Student: Here is a MoaD/ThiS family protein from Thermanaeromonas, possibly just one domain of it, as the target: MEITLKYYNLVSEVTGKTTERFPLPEGKEGLTLAELLELLIQRYGKEMGKLLFREPRKVNPSLLILANGQLLTRGEGNIEEMGQQFIGPGAEIALLSAIAGG

And here is the starting nanobody: EVQLVESGGGLVQTGGSLRLSCTASGSVSGFLLFGWYRQVPGTQYELVAGILSGGGLVYEDSVKGRFTISRDNAKNTLYLQMNSLKPEDTGMYYCAGVPSSSNRLSWGQGTQVTVSS

Computed backbone of the complex, before any changes:
């Protein structure tokens, strides 16, 4: 089981990719947004961490995360609220920085 | 691909208003985001306001409550109503679209907004 990640703007520069098939952890039917962000930091390192978070536990407000074309709830930038969103198999997750290189 | 043409920029005093328009030459239904960017001094472009493919609206924090993004599907036109303008809003404003099939923005030519103190 897997999800599809699409990387836009500055996010694609950090990953070096436009699209990635991301397998779900063994035996799981999905993951939370918080779990996804943590796995991305594990895979892509400190530059991904700076992109995803402005401060510890506060998601960067310049980051837009969409599931199947719809904005996942952006709370007050607090990972405890935003990070509880569930992501199921076959989901298409777009990560887009509001900052564009150019 | 889709051509984007901006208009409505100009010179205005602090506290004034401007309305930017962006006309698309074709379908924008494949855009993940359709909105307005402005150029921060240097090389960075920042999203000012956008309409997401699911219909949601996004605003940069510094413009919330002052700017309103909207669209007129019959005219294939995107608008940015800019109220309570400040000198910090001065910049080149670009209509832009983010295709779902690509990681690159489609850009217009830009329209200058200048807010005098």
């Amino acid at each position: 089981m897997e999800i599809t990640l699409k990387y836009y703007n500055l996010v694609s520069e950090v990953t070096g990719k436009t699209t990635e098939r991301f397998p779900l952890p063994e035996g799981k039917e999905g993951l939370t947004l918080a779990e996804l962000l943590e796995l991305l930091i594990q895979r892509y390192g400190k530059e991904m961490g700076k992109l995803l978070f402005r401060e510890p536990r506060k998601v960067n407000p310049s980051l837009l995360i969409l599931a199947n074309g719809q904005l996942l709830t952006r709370g007050e930038g607090n990972i405890e609220e935003m990070g509880q969103q569930f992501i199921g198999p076959g989901a298409e997750i777009a990560l887009l920085s509001a900052i564009a290189g150019g | 691909e889709v051509q984007l043409v901006e208009s409505g920029g100009g010179l205005v005093q602090t506290g004034g208003s401007l309305r930017l328009s962006c006309t698309a030459s074709g379908s924008v239904s494949g855009f993940l985001l359709f909105g307005w960017y402005r150029q921060v001094p240097g090389t960075q472009y920042e999203l000012v306001a956008g309409i997401l493919s699911g219909g949601g609206l996004v605003y940069e924090d510094s413009v919330k409550g002052r700017f309103t993004i909207s669209r007129d599907n019959a005219k294939n036109t995107l608008y940015l109503q800019m109220n309570s303008l400040k000198p910090e809003d001065t910049g080149m404003y670009y209509c832009a679209g983010v295709p779902s099939s690509s990681n690159r923005l489609s850009w217009g030519q830009g329209t200058q907004v200048t807010v005098s103190s």

How does it sit?

Tutor: Numbering sequentially along each chain, framework residues Gln44, Tyr45, Leu47 and Trp107 hold the target's C-terminal tail, partly through backbone hydrogen bonds. In CDR1, Leu32 rests against target Tyr8 and Ala94. In CDR2, Leu52 meets target Leu66 and Leu71, while Gly54 bonds to target Gly69. CDR3 gathers around target Tyr8. All structures and outcomes here come from computation, with nothing measured experimentally.

Student: What happens with L32D in CDR1 and V98I in CDR3?

Tutor: Predicted affinity falls sharply, and the mutant has no reliable placement. Leu32 and Val98 both lie against target Tyr8, with Val98 also reaching Leu96. Burying aspartate's charge there is probably costly, though the substitutions aren't separated.

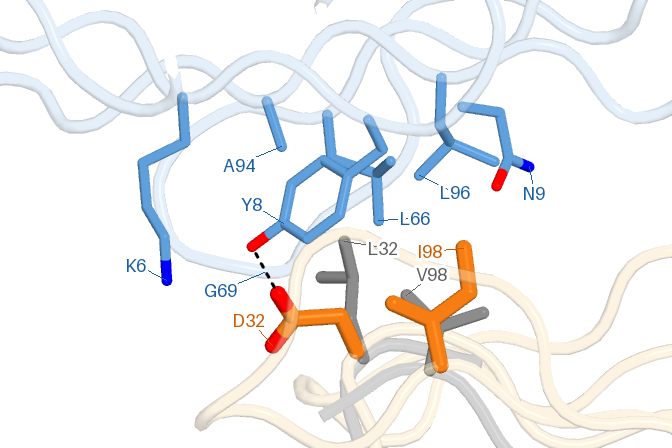
L32D and V98I near target Tyr8, Ala94 and Leu96, with old side chains gray, new ones orange and target residues blue. In every panel, a dashed line is a polar contact in that particular model; the text goes by what most predictions agree on, which may be fewer bonds.

Student: And P99S, in CDR3?

Tutor: Predicted binding is weaker, with the docking left uncertain. Pro99 only grazes target Tyr8, so its contacts don't explain the loss.

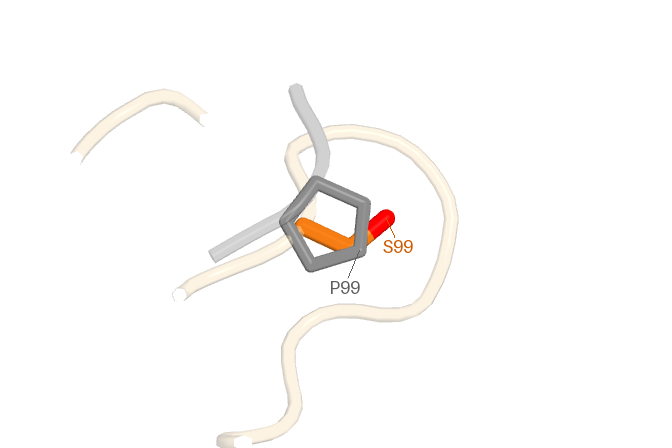
P99S, with no target residue close enough to be drawn.

Student: L52M in CDR2, with L105R in CDR3?

Tutor: That comes out far behind in the prediction, without a settled complex. Methionine may fit target Leu66 and Leu71 less well than leucine. Alternatively, arginine's charge may be unwelcome where Leu105 brushes target Asn9 and Ala100.

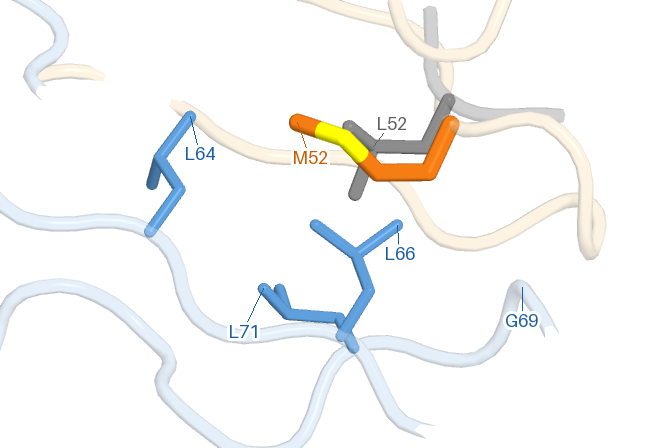
L52M beside target Leu64, Leu66, Gly69 and Leu71.

Student: S53G in CDR2, with S102T in CDR3?

Tutor: Predicted affinity drops steeply, and no clear binding mode emerges. Ser53 only skims target Gly69, and Ser102 target Tyr8. Glycine's flexibility or threonine's branching could disturb a loop, but the contacts can't tell us.

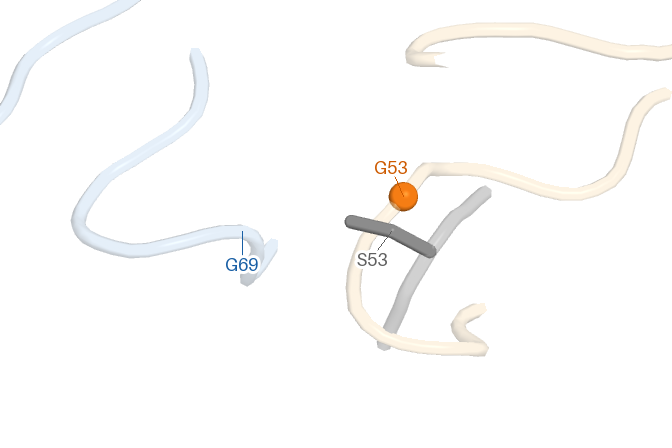
S53G near target Gly69.

Student: What about S100A with S102T, both in CDR3?

Tutor: Predicted binding weakens, and the placement is doubtful. Ser100 bonds to target Tyr8 through its backbone, which alanine could also do, so an indirect effect of either substitution seems likely.

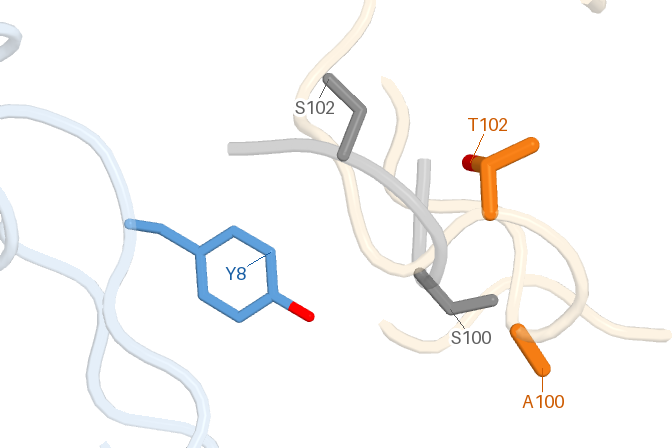
S100A and S102T near target Tyr8.

Student: L52T and G56N, both in CDR2?

Tutor: Predicted affinity rises, and this mutant becomes the incumbent. Thr52 gives up leucine's contact with target Leu71, but keeps Leu66 and hydrogen-bonds to the backbone of Gly69. Gly56 had no lasting contact, whereas Asn56 lies against target Leu71 and bonds to its backbone. The binder's Pro99 also gains a backbone bond to target Tyr8. Short polar side chains seem suited to this exposed backbone, though neither earns the credit alone.

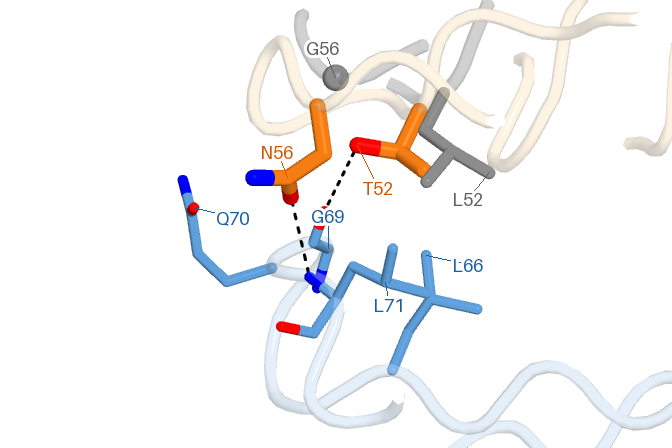
L52T and G56N beside target Leu66, Gly69, Gln70 and Leu71.

Student: From there, L33H in CDR1 with P99Y?

Tutor: It lands far behind the incumbent in the prediction, with no dependable docking. Histidine brings polarity where Leu33 lightly meets target Leu64 and Leu96, and bulky tyrosine might disturb Pro99's backbone bond to target Tyr8.

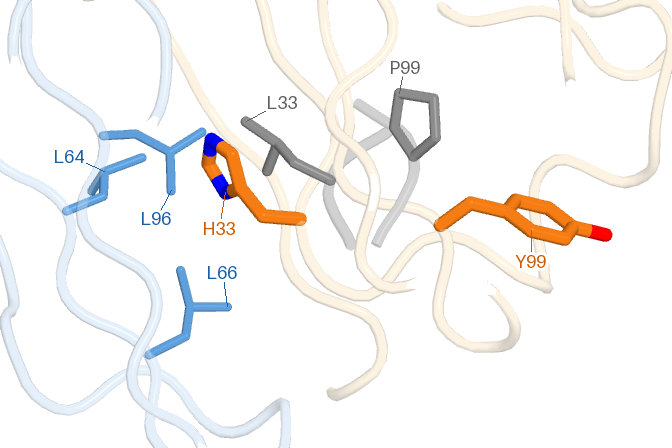
L33H and P99Y with target Leu64, Leu66 and Leu96.

Student: L32F with S102L?

Tutor: Predicted binding is much weaker, and the complex is unresolved. Leu32 now nestles against target Tyr8 and Leu66, where phenylalanine may be too large. Replacing Ser102, at the fringe of target Tyr8, could also matter.

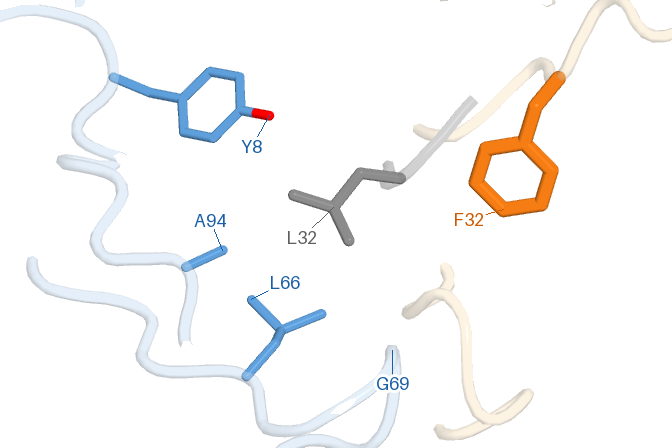
L32F, overlaid on the earlier design's pose, with target Tyr8, Leu66, Gly69 and Ala94.

Student: T52H by itself?

Tutor: Predicted affinity falls a long way, leaving no trustworthy pose. Thr52 touches target Leu66 while bonding to the Gly69 backbone, and a rigid histidine ring probably cannot fit the same way.

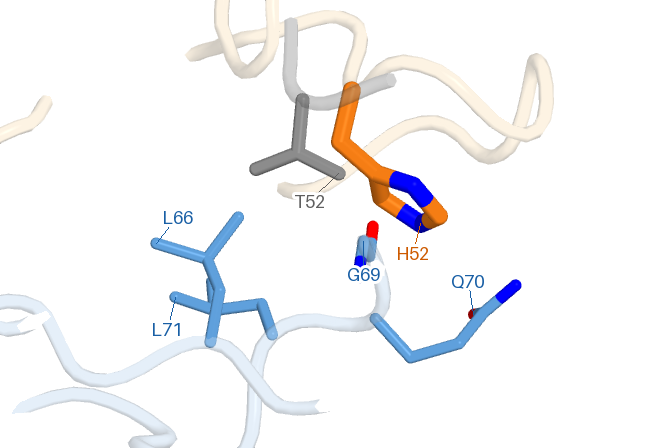
T52H beside target Leu66, Gly69, Gln70 and Leu71.

Student: T52L, restoring the leucine, together with S102T?

Tutor: This comes out far behind in the prediction, with its position uncertain. Leucine has no hydroxyl for the bond to target Gly69, and although the starting design accommodates it, it might crowd the binder's new Asn56. S102T has also featured in other losses, so blame stays unassigned.

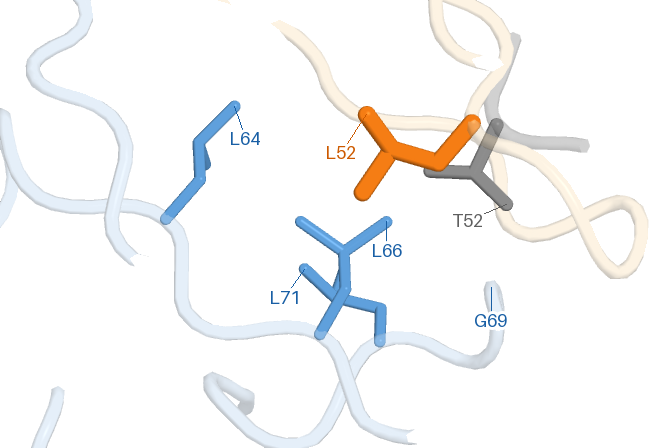
T52L, overlaid on the earlier design's pose, with target Leu64, Leu66, Gly69 and Leu71.

Student: N56R with S100E?

Tutor: Predicted binding is far weaker, without a convincing arrangement. Long arginine may be unable to copy Asn56's bond to the target Leu71 backbone. Glutamate adds negative charge where Ser100's backbone now bonds to target Lys6 and Tyr8. Either could be responsible.

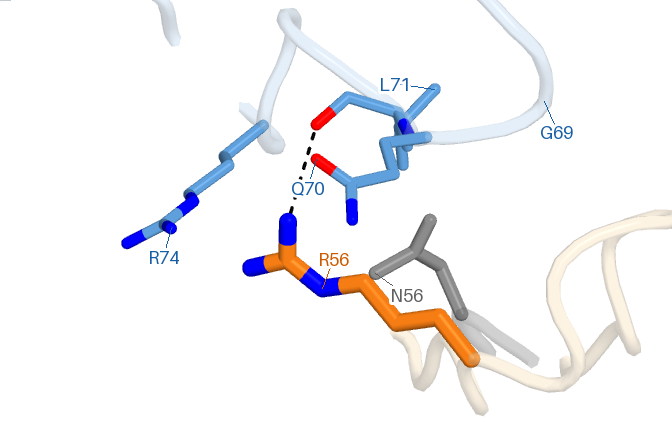
N56R near target Gly69, Gln70, Leu71 and Arg74.

Student: And S100R alone?

Tutor: Predicted binding is stronger, making this the incumbent. Arg100 keeps serine's backbone bonds to target Lys6 and Tyr8 and adds no clear contact, so the gain is unexplained. It does suggest there is room for a long side chain.

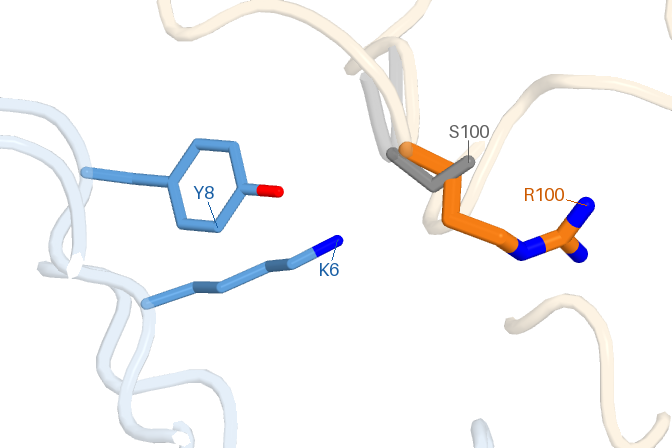
S100R beside target Lys6 and Tyr8.

Student: P99N with N103Y, both in CDR3?

Tutor: The mutant comes out ahead in the prediction, and both substitutions carry forward. Asn103 was touching only target Thr18 by this stage, while Tyr103 spreads across Lys6, Tyr8 and Thr18, as a broad ring can. Asn99 just grazes target Tyr8, as proline does in the preceding design. The backbone of framework Thr43 gains a bond to that of target Gly102, although Arg100 loses its bond to target Lys6. Tyrosine looks the likelier contributor, but the pair changes together.

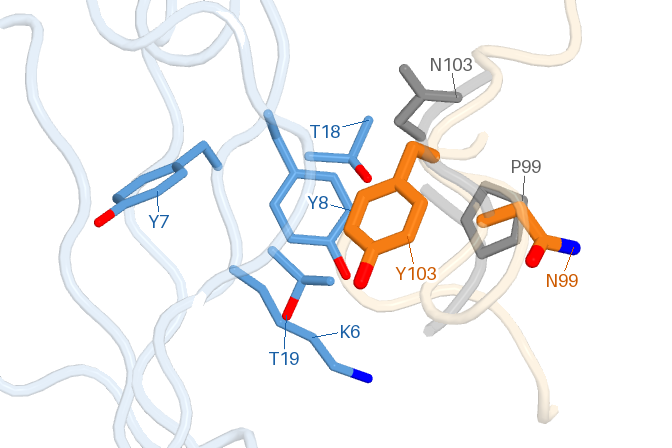
N103Y and P99N with target Lys6, Tyr7, Tyr8, Thr18 and Thr19.

Student: G54Y, in CDR2?

Tutor: Predicted affinity plunges, and the docking becomes unreliable. Gly54's backbone bonds to target Gly69 and Gln70. That close approach may need glycine's small size or its freedom to bend.

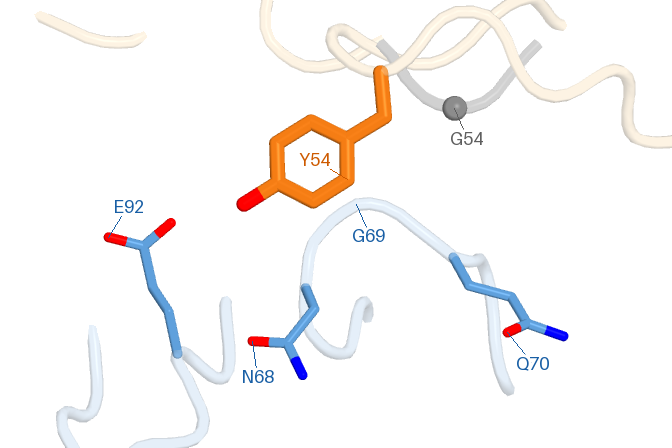
G54Y near target Asn68, Gly69, Gln70 and Glu92.

Student: N56L?

Tutor: Predicted binding is much weaker, with no secure placement. Leucine resembles asparagine in size but lacks the amide that bonds to target Leu71's backbone. I infer that hydrophobic contact alone is a poor replacement.

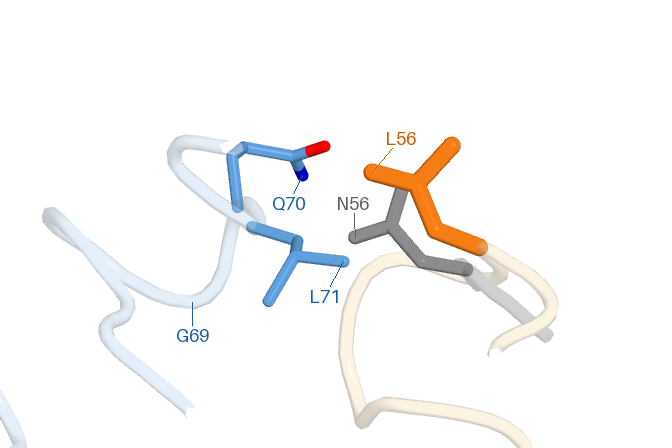
N56L beside target Gly69, Gln70 and Leu71.

Student: S53I with V98I?

Tutor: Predicted affinity is essentially unchanged, so the incumbent stays. Ile53 sits more firmly against target Gly69 than serine does. Ile98 keeps target Tyr8 but loses Leu96, and the binder's Leu32 loses target Leu66. Gains and losses may cancel. Tolerance of V98I here also hints that aspartate was the trouble in the L32D mutant.

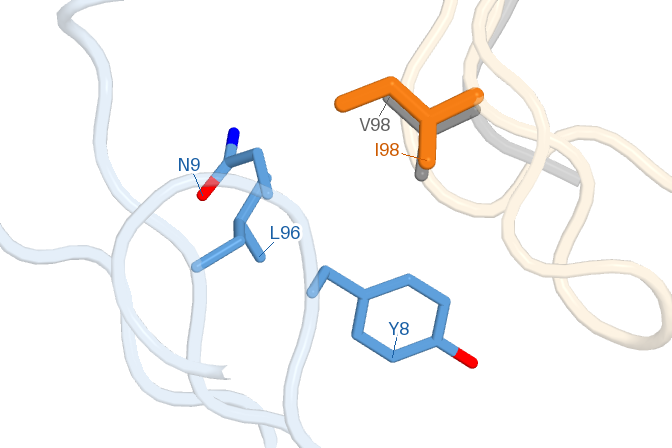
V98I near target Tyr8, Asn9 and Leu96.

Student: Y103V?

Tutor: It comes out far behind in the prediction. Valine still touches target Tyr8 and Thr18 but no longer reaches Lys6, and the bond from the binder's Thr43 to target Gly102 disappears. Since only this position changes, the result supports a real contribution from tyrosine, probably through its reach.

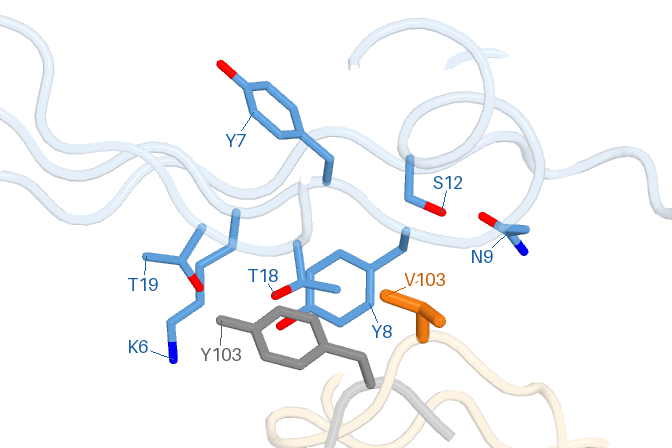
Y103V with target Lys6, Tyr8, Ser12 and Thr18 among its neighbours.

Student: S53D with V98F?

Tutor: Predicted affinity falls heavily, and no credible complex forms. Phenylalanine may overfill Val98's place against target Tyr8 and Leu96, or aspartate's charge may sit badly beside target Gly69.

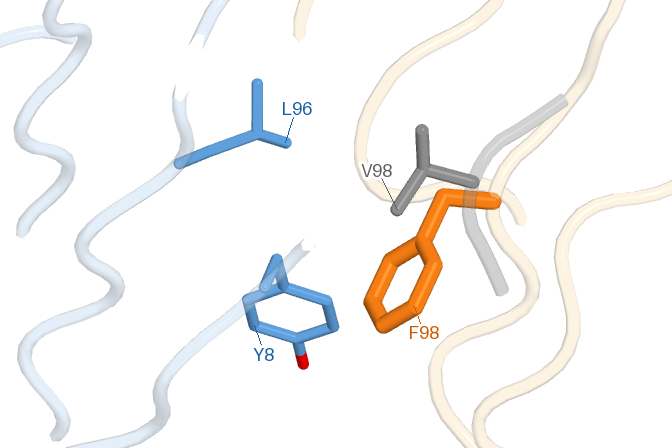
V98F, overlaid on the earlier design's pose, with target Tyr8 and Leu96.

Student: Which design is best overall?

Tutor: The one carrying L52T, G56N, P99N, S100R and N103Y. Its predicted binding is far stronger than the starting design's, with moderate confidence in the modelled interface. Its sequence is: EVQLVESGGGLVQTGGSLRLSCTASGSVSGFLLFGWYRQVPGTQYELVAGITSGGNLVYEDSVKGRFTISRDNAKNTLYLQMNSLKPEDTGMYYCAGVNRSSYRLSWGQGTQVTVSS

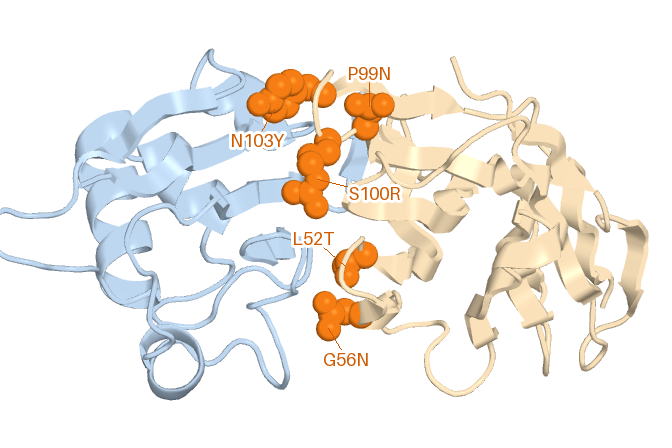
The final complex, with the target pale blue, the binder pale orange and side chains that differ from the start as orange spheres.

Student: So what does this target want from a binder?

Tutor: The predictions favor medium-sized aliphatic side chains, Leu32, Leu33 and Val98, against the patch formed by target Tyr8, Leu64, Leu66 and Leu96. Along target Gly69 to Leu71, they favor small residues that hydrogen-bond to the target: Thr52 and Asn56 through their side chains, and Gly54 through its backbone. In CDR3 they favor Tyr103's broad ring across target Lys6, Tyr8 and Thr18, and arginine at 100, whose backbone bonds to target Tyr8. Framework Thr43, Gln44, Tyr45, Leu47 and Trp107 hold the target's tail, though no substitution tests them.

They disfavor large rings at binder positions 52 and 54, leucine in place of Asn56, and shrinking Tyr103 to valine. Charge or rings at 32, 33 and 98, and changes to Ser102, also look risky, but that evidence comes only from paired substitutions.